The target is a bacterial DNA methyltransferase.

Target sequence: MPNARTLCKSMTDAERRLWSLLRDRQLGGHKFRRQHPLGSYVLDFACVGQQLAVEVDGGQHANSEHDRQRTSWLEEQGWRVLRFWNNEVLTNAEGVIRRIAEALRES

Starting nanobody, numbered sequentially along the chain: QLQLVESGGGLVQAGGSLRLSCTASGSTIKMGWFRQGPGKEREFVAVIYVDDGSTYYVDSVKGRFTISRDNAKNTLYLQMNSLKSEDTAVYYCAATAIRGTSEQTYWGKGTRVTVSS

Predicted structure:
Amino acid sequence: MPNARTLCKSMTDAERRLWSLLRDRQLGGHKFRRQHPLGSYVLDFACVGQQLAVEVDGGQHANSEHDRQRTSWLEEQGWRVLRFWNNEVLTNAEGVIRRIAEALRES
Amino acid sequence: QLQLVESGGGLVQAGGSLRLSCTASGSTIKMGWFRQGPGKEREFVAVIYVDDGSTYYVDSVKGRFTISRDNAKNTLYLQMNSLKSEDTAVYYCAATAIRGTSEQTYWGKGTRVTVSS
């Protein structure tokens, strides 16, 4: 019944909303992937061609040394990380998409 | 490293008011509040964007809570009116800042709000 992706992590409402706006090259023709593995991490959303990671934070893993180490490691690999709060995606999707589009243009 | 220090929590009767404050040690692009009630997951409450002052709230607090910011002091406020027992939680200040080419979200230690009946 549930596939491996479902068993590993069900998408939150915020993640589902954001994926609906990123999938199928909807944002500037860029290809995004969900739950993209990189090193020892799994990125919520990744545009591999632009090395842009987009993370949706529900607050459950309150900022910590782990989040800083993760971001630092990703930057060492040439990646940039944007972070949005889960309800921010639900209440201001337009702003979230605008910020992501801006980041894609900066690459 | 951005530091966030909350204050203003306490015990208040239902129907009462409290004002929370959070001071940031550096520049941010947005600031906001989350809360974690007993036995619950941390949930978004409100956010204010630094550049244009726009604000957004979770539905359960609209009309009762007001988020605001003093740009000169780098201080975020949450005015909480008409408090209910379900507002009982640890309230966490959150802020996102640009660090290098990436954004990072920072969290305060939290301030406890207890709403008694």

All structures and effects on binding are computed rather than measured.

## Variant 1: A94M

A94M enlarges a binder alanine that rests against target W85. The edit is predicted to weaken binding sharply, and the starting design remains the running best. No reliable bound arrangement emerges, possibly because the space beside the tryptophan is too tight for methionine.

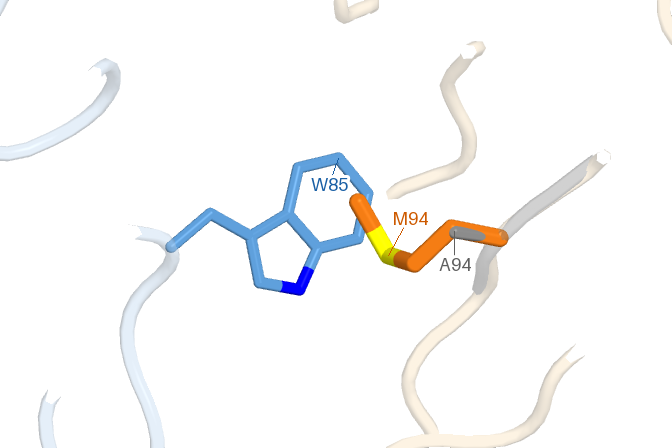
A94M beside target W85, with the variant overlaid on the earlier pose, the old side chain in gray, the new in orange and the target in blue. Each close-up shows one of several predicted models, with close polar atoms joined by dashes; the discussion ignores those that don't recur across predictions.

## Variant 2: E103G

E103G removes a glutamate side chain that touches target L82 and forms a salt bridge with target R99, at a position whose backbone pairs with target V81. The predicted effect is strongly negative, and the binder cannot be placed with confidence. Glycine gives up the side-chain contacts, and its flexibility may also loosen the pairing with the target strand.

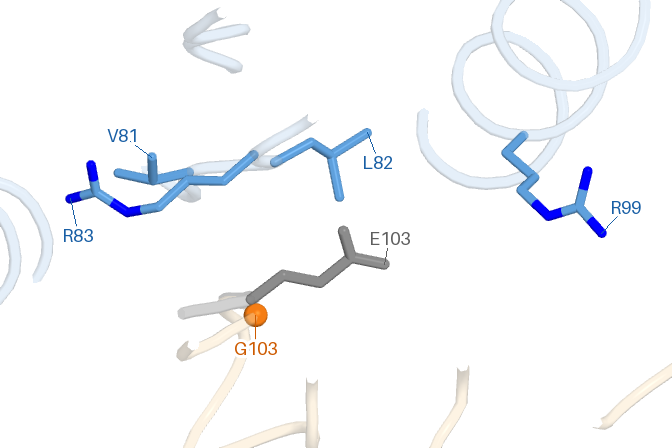
E103G with target V81, L82, R83 and R99.

## Variant 3: Y56W/Y106A

In Y56W/Y106A, the first tyrosine replaced hydrogen-bonds to target N92, while the second only grazes target N63. The variant is a poorer predicted binder and is set aside. W56 leans on target T91 without the N92 bond, and A106 brushes target S64. Losing the Y56 hydroxyl is a plausible cause, although the edits are not separated.

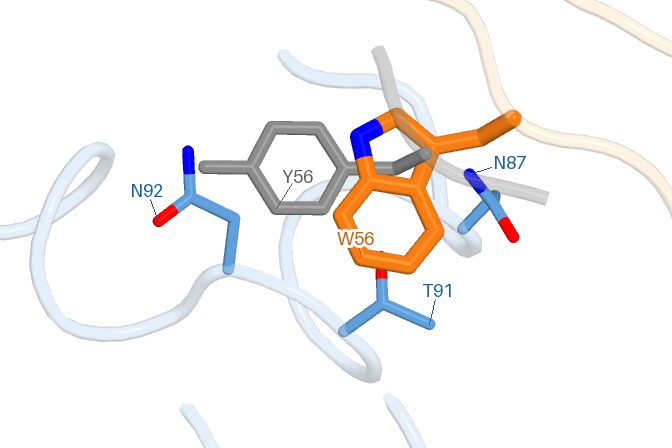
Y56W with target N87, T91 and N92.

## Variant 4: T96I/T105F

T96I/T105F replaces two threonines near target W85: T96 scarcely reaches it, whereas T105 lies against it and makes a hydrogen bond. The pair is predicted to strengthen binding and enters the running best.

I96 now presses against W85, and F105 spreads across target D57, R83, F84 and W85. Larger nonpolar side chains probably bury this aromatic patch well enough to outweigh the lost hydrogen bond, though neither edit can be credited alone.

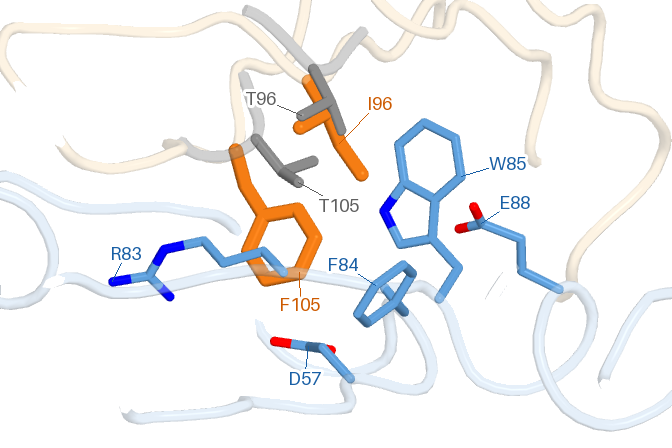
T96I/T105F with target D57, R83, F84, W85 and E88.

## Variant 5: I96E/E103V/F105E

I96E/E103V/F105E changes both new neighbors of target W85, along with the glutamate that lies along target V81 to R83 and pairs with target R99. Predicted binding is far weaker, so the edits are dropped.

The binder adopts a different pose, with V103 against target D67. Both new glutamates touch W85, and E96 sits near the like charge of target D57. Charge on a largely nonpolar patch and loss of the strand pairing may both contribute.

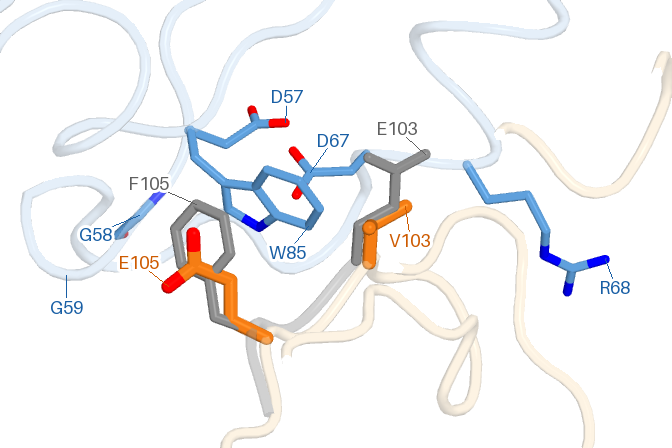
E103V/F105E with target D57, D67, R68 and W85, the earlier binder overlaid on the new pose.

## Variant 6: K30T

K30T shortens a lysine that forms a salt bridge with target E88 and hydrogen-bonds to the backbone of target R83. The predicted effect is large and negative, leaving the running best unchanged. T30 contacts target W85 but makes neither polar interaction, apparently a poor exchange in this sequence background.

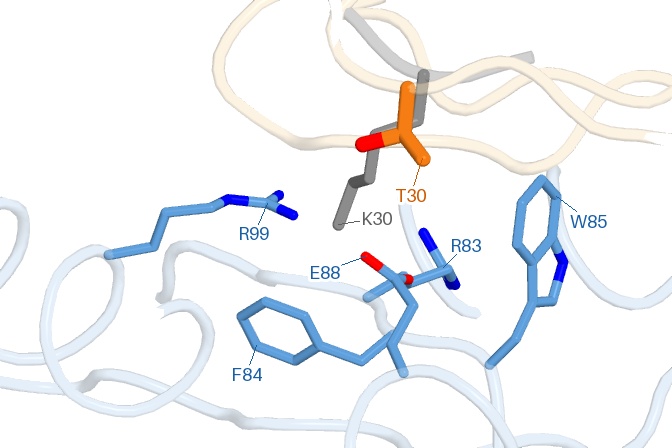
K30T with target R83, W85 and E88.

## Variant 7: R99G/E103D/F105E

R99G/E103D/F105E alters binder R99, which skims target E75, together with E103 on the target strand and F105 on the patch around target W85. The result is a much poorer predicted binder, and it is not kept. No dependable complex is obtained. Glutamate again seems ill suited to the aromatic patch, but the shorter acid at 103 or the more flexible loop could also be responsible.

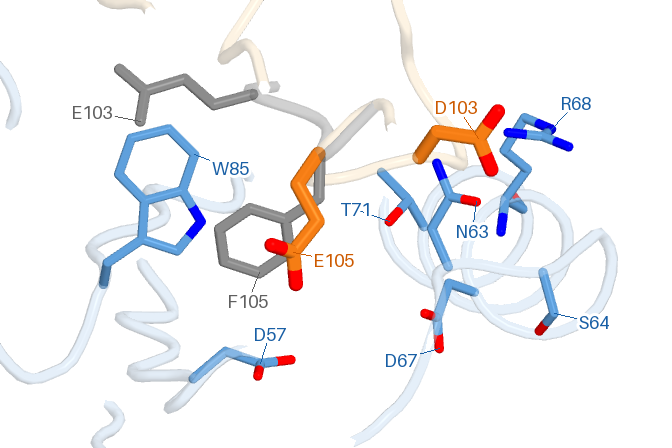
E103D/F105E overlaid on the earlier pose, with target D57, D67, R68, T71 and W85.

## Variant 8: K30T/E103Q/Q104H

K30T/E103Q/Q104H neutralizes the binder's salt-bridge partners for target E88 and R99, and replaces a glutamine lying against target R68 and T71. Together the edits are predicted to strengthen binding, and all three are carried forward.

T30 touches target W85, H104 rests on T71, and Q103 keeps the backbone bonds to target V81 and R83. Elsewhere, binder D51 and D52 gain salt bridges to target R99 and R98, respectively. Removing the charge at 103 may free target R99 for a new partner. Because K30T alone is unfavorable, the gain appears to depend on one or both of the other edits.

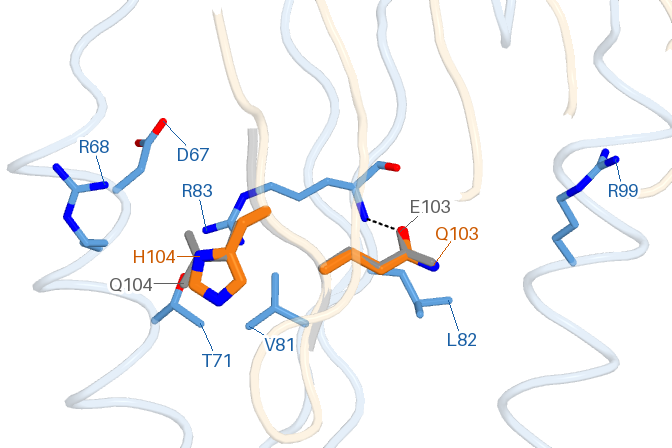
E103Q/Q104H with target R68, T71, V81, L82, R83 and R99.

## Variant 9: A94M/G100R

A94M/G100R enlarges the alanine against target W85 and a glycine in marginal contact with target E75. The predicted effect is strongly negative, and neither edit is retained. The binder finds no convincing placement, as with A94M alone, so crowding at 94 may suffice to explain the result. Little can be inferred about G100R.

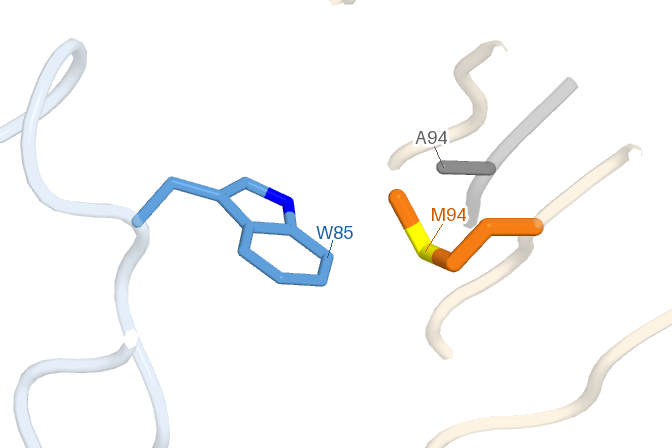
A94M with target W85.

## Variant 10: T30S

T30S removes a methyl group from the threonine that contacts target W85. This is predicted to weaken binding greatly, so threonine stays. S30 hardly reaches the tryptophan, suggesting that the methyl supplies useful packing once the lysine's polar contacts are gone.

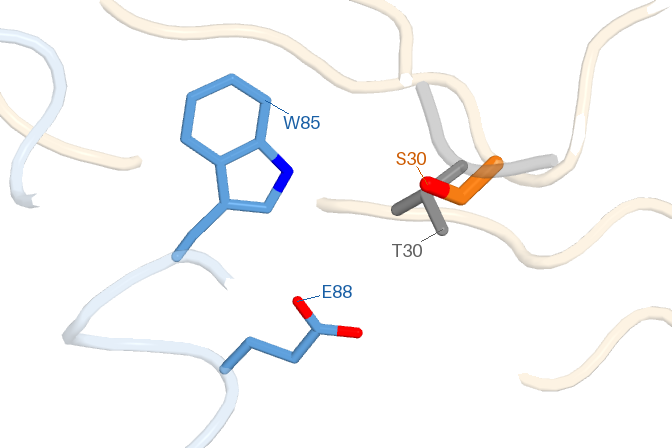
T30S with target W85 and E88.

## Variant 11: T101R

T101R puts a long, positive side chain in place of a threonine that hydrogen-bonds to target E75. The variant is a better predicted binder and becomes the running best.

R101 bonds to E75 through its backbone and lies against target R80, bringing like charges close. Arginines can stack through their flat guanidinium groups or touch along their carbon chains, so the added packing may outweigh the repulsion.

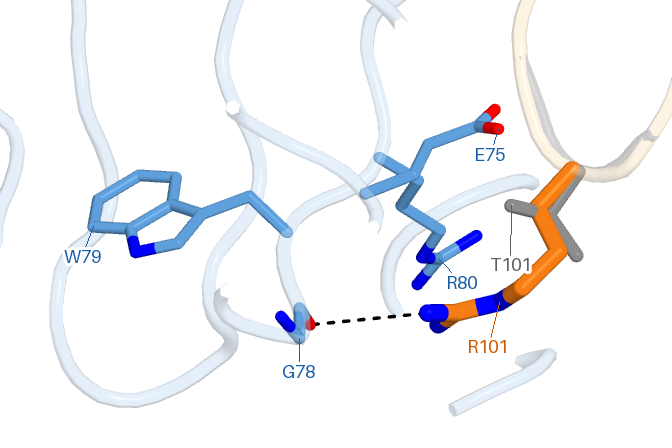
T101R with target E75, G78, W79 and R80.

## Variant 12: Y49V/I96N/R101L

Y49V/I96N/R101L replaces a tyrosine hydrogen-bonded to target E88 and N92, the isoleucine on target W85, and the arginine beside target E75 and R80. Binding is predicted to weaken substantially, and the variant is discarded.

V49 makes only glancing contact with N92, N96 trades W85 packing for a hydrogen bond to E88, and L101 still touches R80 but loses the E75 bond. The salt bridges of binder D51 and D52 also disappear. Any of these losses could contribute.

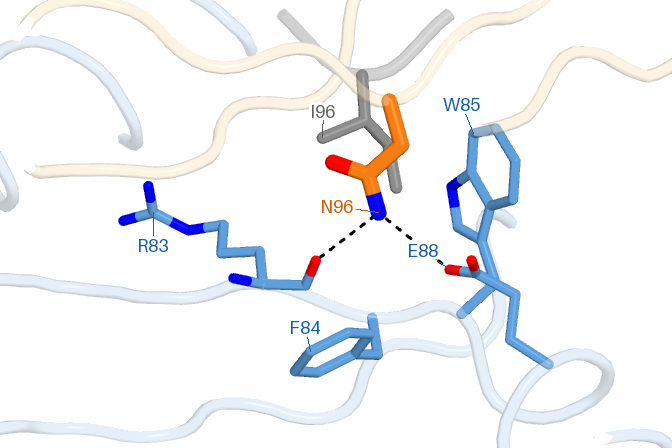
I96N with target R83, F84, W85 and E88.

## Variant 13: Y56R/R101G/S102Y

Y56R/R101G/S102Y changes the tyrosine on target T91 and N92, the arginine against target R80, and a serine that hydrogen-bonds to target E75 and the backbone of target V81. This is a far poorer predicted binder, and the running best stands. Its bound position is unresolved. Tyrosine may be too bulky for the serine's site, though the other edits also remove contacting side chains.

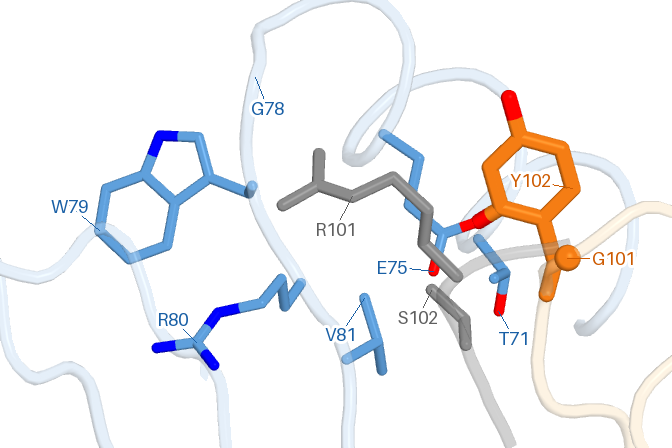
R101G/S102Y with target T71, E75, R80 and V81.

## Variant 14: A95I/S102L

A95I/S102L puts branched nonpolar residues in place of an alanine at the fringe of target W85 and the serine linking target E75 and V81. The predicted effect is severely negative, and both edits are dropped. No trustworthy pose results. Leucine cannot reproduce the serine's hydroxyl bonds, which fits a preference for a small polar residue at 102, but A95I may share the cost.

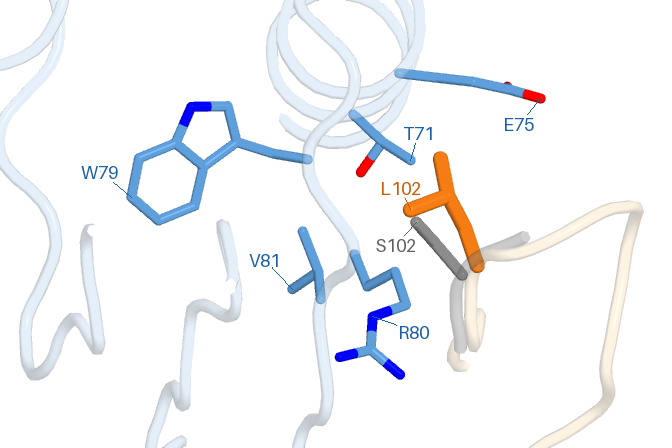
S102L with target T71, E75, W79, R80 and V81.

## Variant 15: F105Y

F105Y adds a hydroxyl to the ring covering target D57, R83, F84 and W85. The edit is predicted to weaken binding, so phenylalanine remains.

Y105 keeps that packing and adds hydrogen bonds to the backbones of D57 and F84. However, binder D52 loses its salt bridges to target R98 and R99, and binder Y56 its bond to target N92. Accommodating the hydroxyl may shift the binder at the expense of these distant contacts.

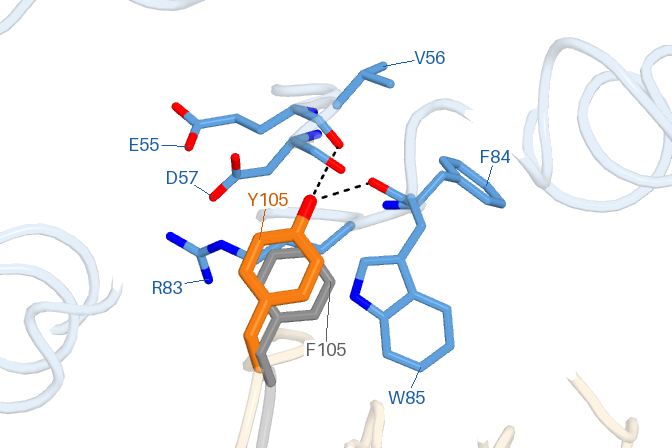
F105Y with target D57, R83, F84 and W85.

## Variant 16: R101N/F105Y

R101N/F105Y combines the same ring edit beside target W85 with replacement of the arginine that contacts target E75 and R80. The variant is a much poorer predicted binder and is not adopted.

Y105 makes the same new bonds, and the same distant contacts are lost. N101 retains the backbone bond to E75 but no longer lies against R80. The larger drop than with F105Y alone suggests that the arginine's reach is useful.

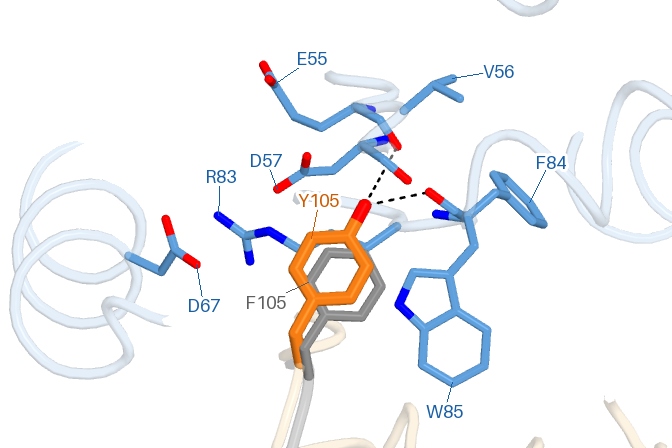
F105Y with target E55, V56, D57, D67, R83, F84 and W85.

## Final design and target preferences

The best design overall is variant 11, which carries K30T/T96I/T101R/E103Q/Q104H/T105F. It is a far better predicted binder than the start, with a confidently modelled interface.

Final sequence: QLQLVESGGGLVQAGGSLRLSCTASGSTITMGWFRQGPGKEREFVAVIYVDDGSTYYVDSVKGRFTISRDNAKNTLYLQMNSLKSEDTAVYYCAAIAIRGRSQHFYWGKGTRVTVSS

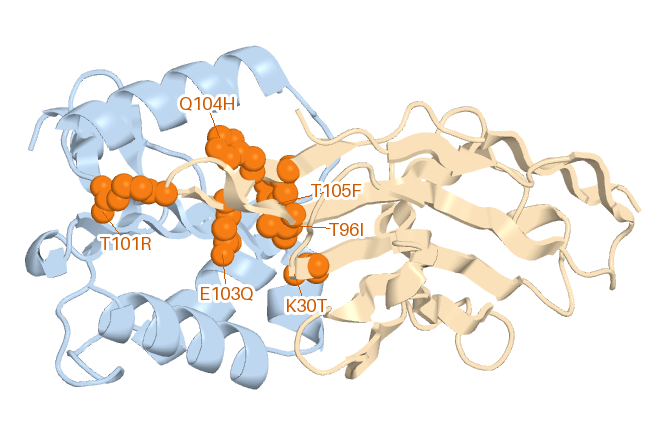
The final complex, with the target in pale blue, the binder in pale orange and side chains that differ from the start as orange spheres.

The predictions favor closely fitted, largely nonpolar cover for target W85, provided by binder T30, F34, V47, A94, I96 and F105. Position 94 is best kept small, threonine is preferred to serine at 30, and phenylalanine to tyrosine at 105.

Along the target strand from R80 to R83, they favor a long arginine at binder position 101, a small hydrogen-bonding serine at 102, and backbone pairing at 103. Neutral Q103 is favored as a set with T30 and H104. On the target's helical side, binder Y49 and Y56 supply hydrogen bonds around target E88 and N92, while acidic binder D51 and D52 complement target R98 and R99.

The predictions disfavor methionine at 94, glycine at 103 and K30T on its own. Less directly, combined edits argue against acids at 96 and 105 and bulk at 102. Extra hydrogen bonds at one site are not expected to help if they cost established contacts elsewhere.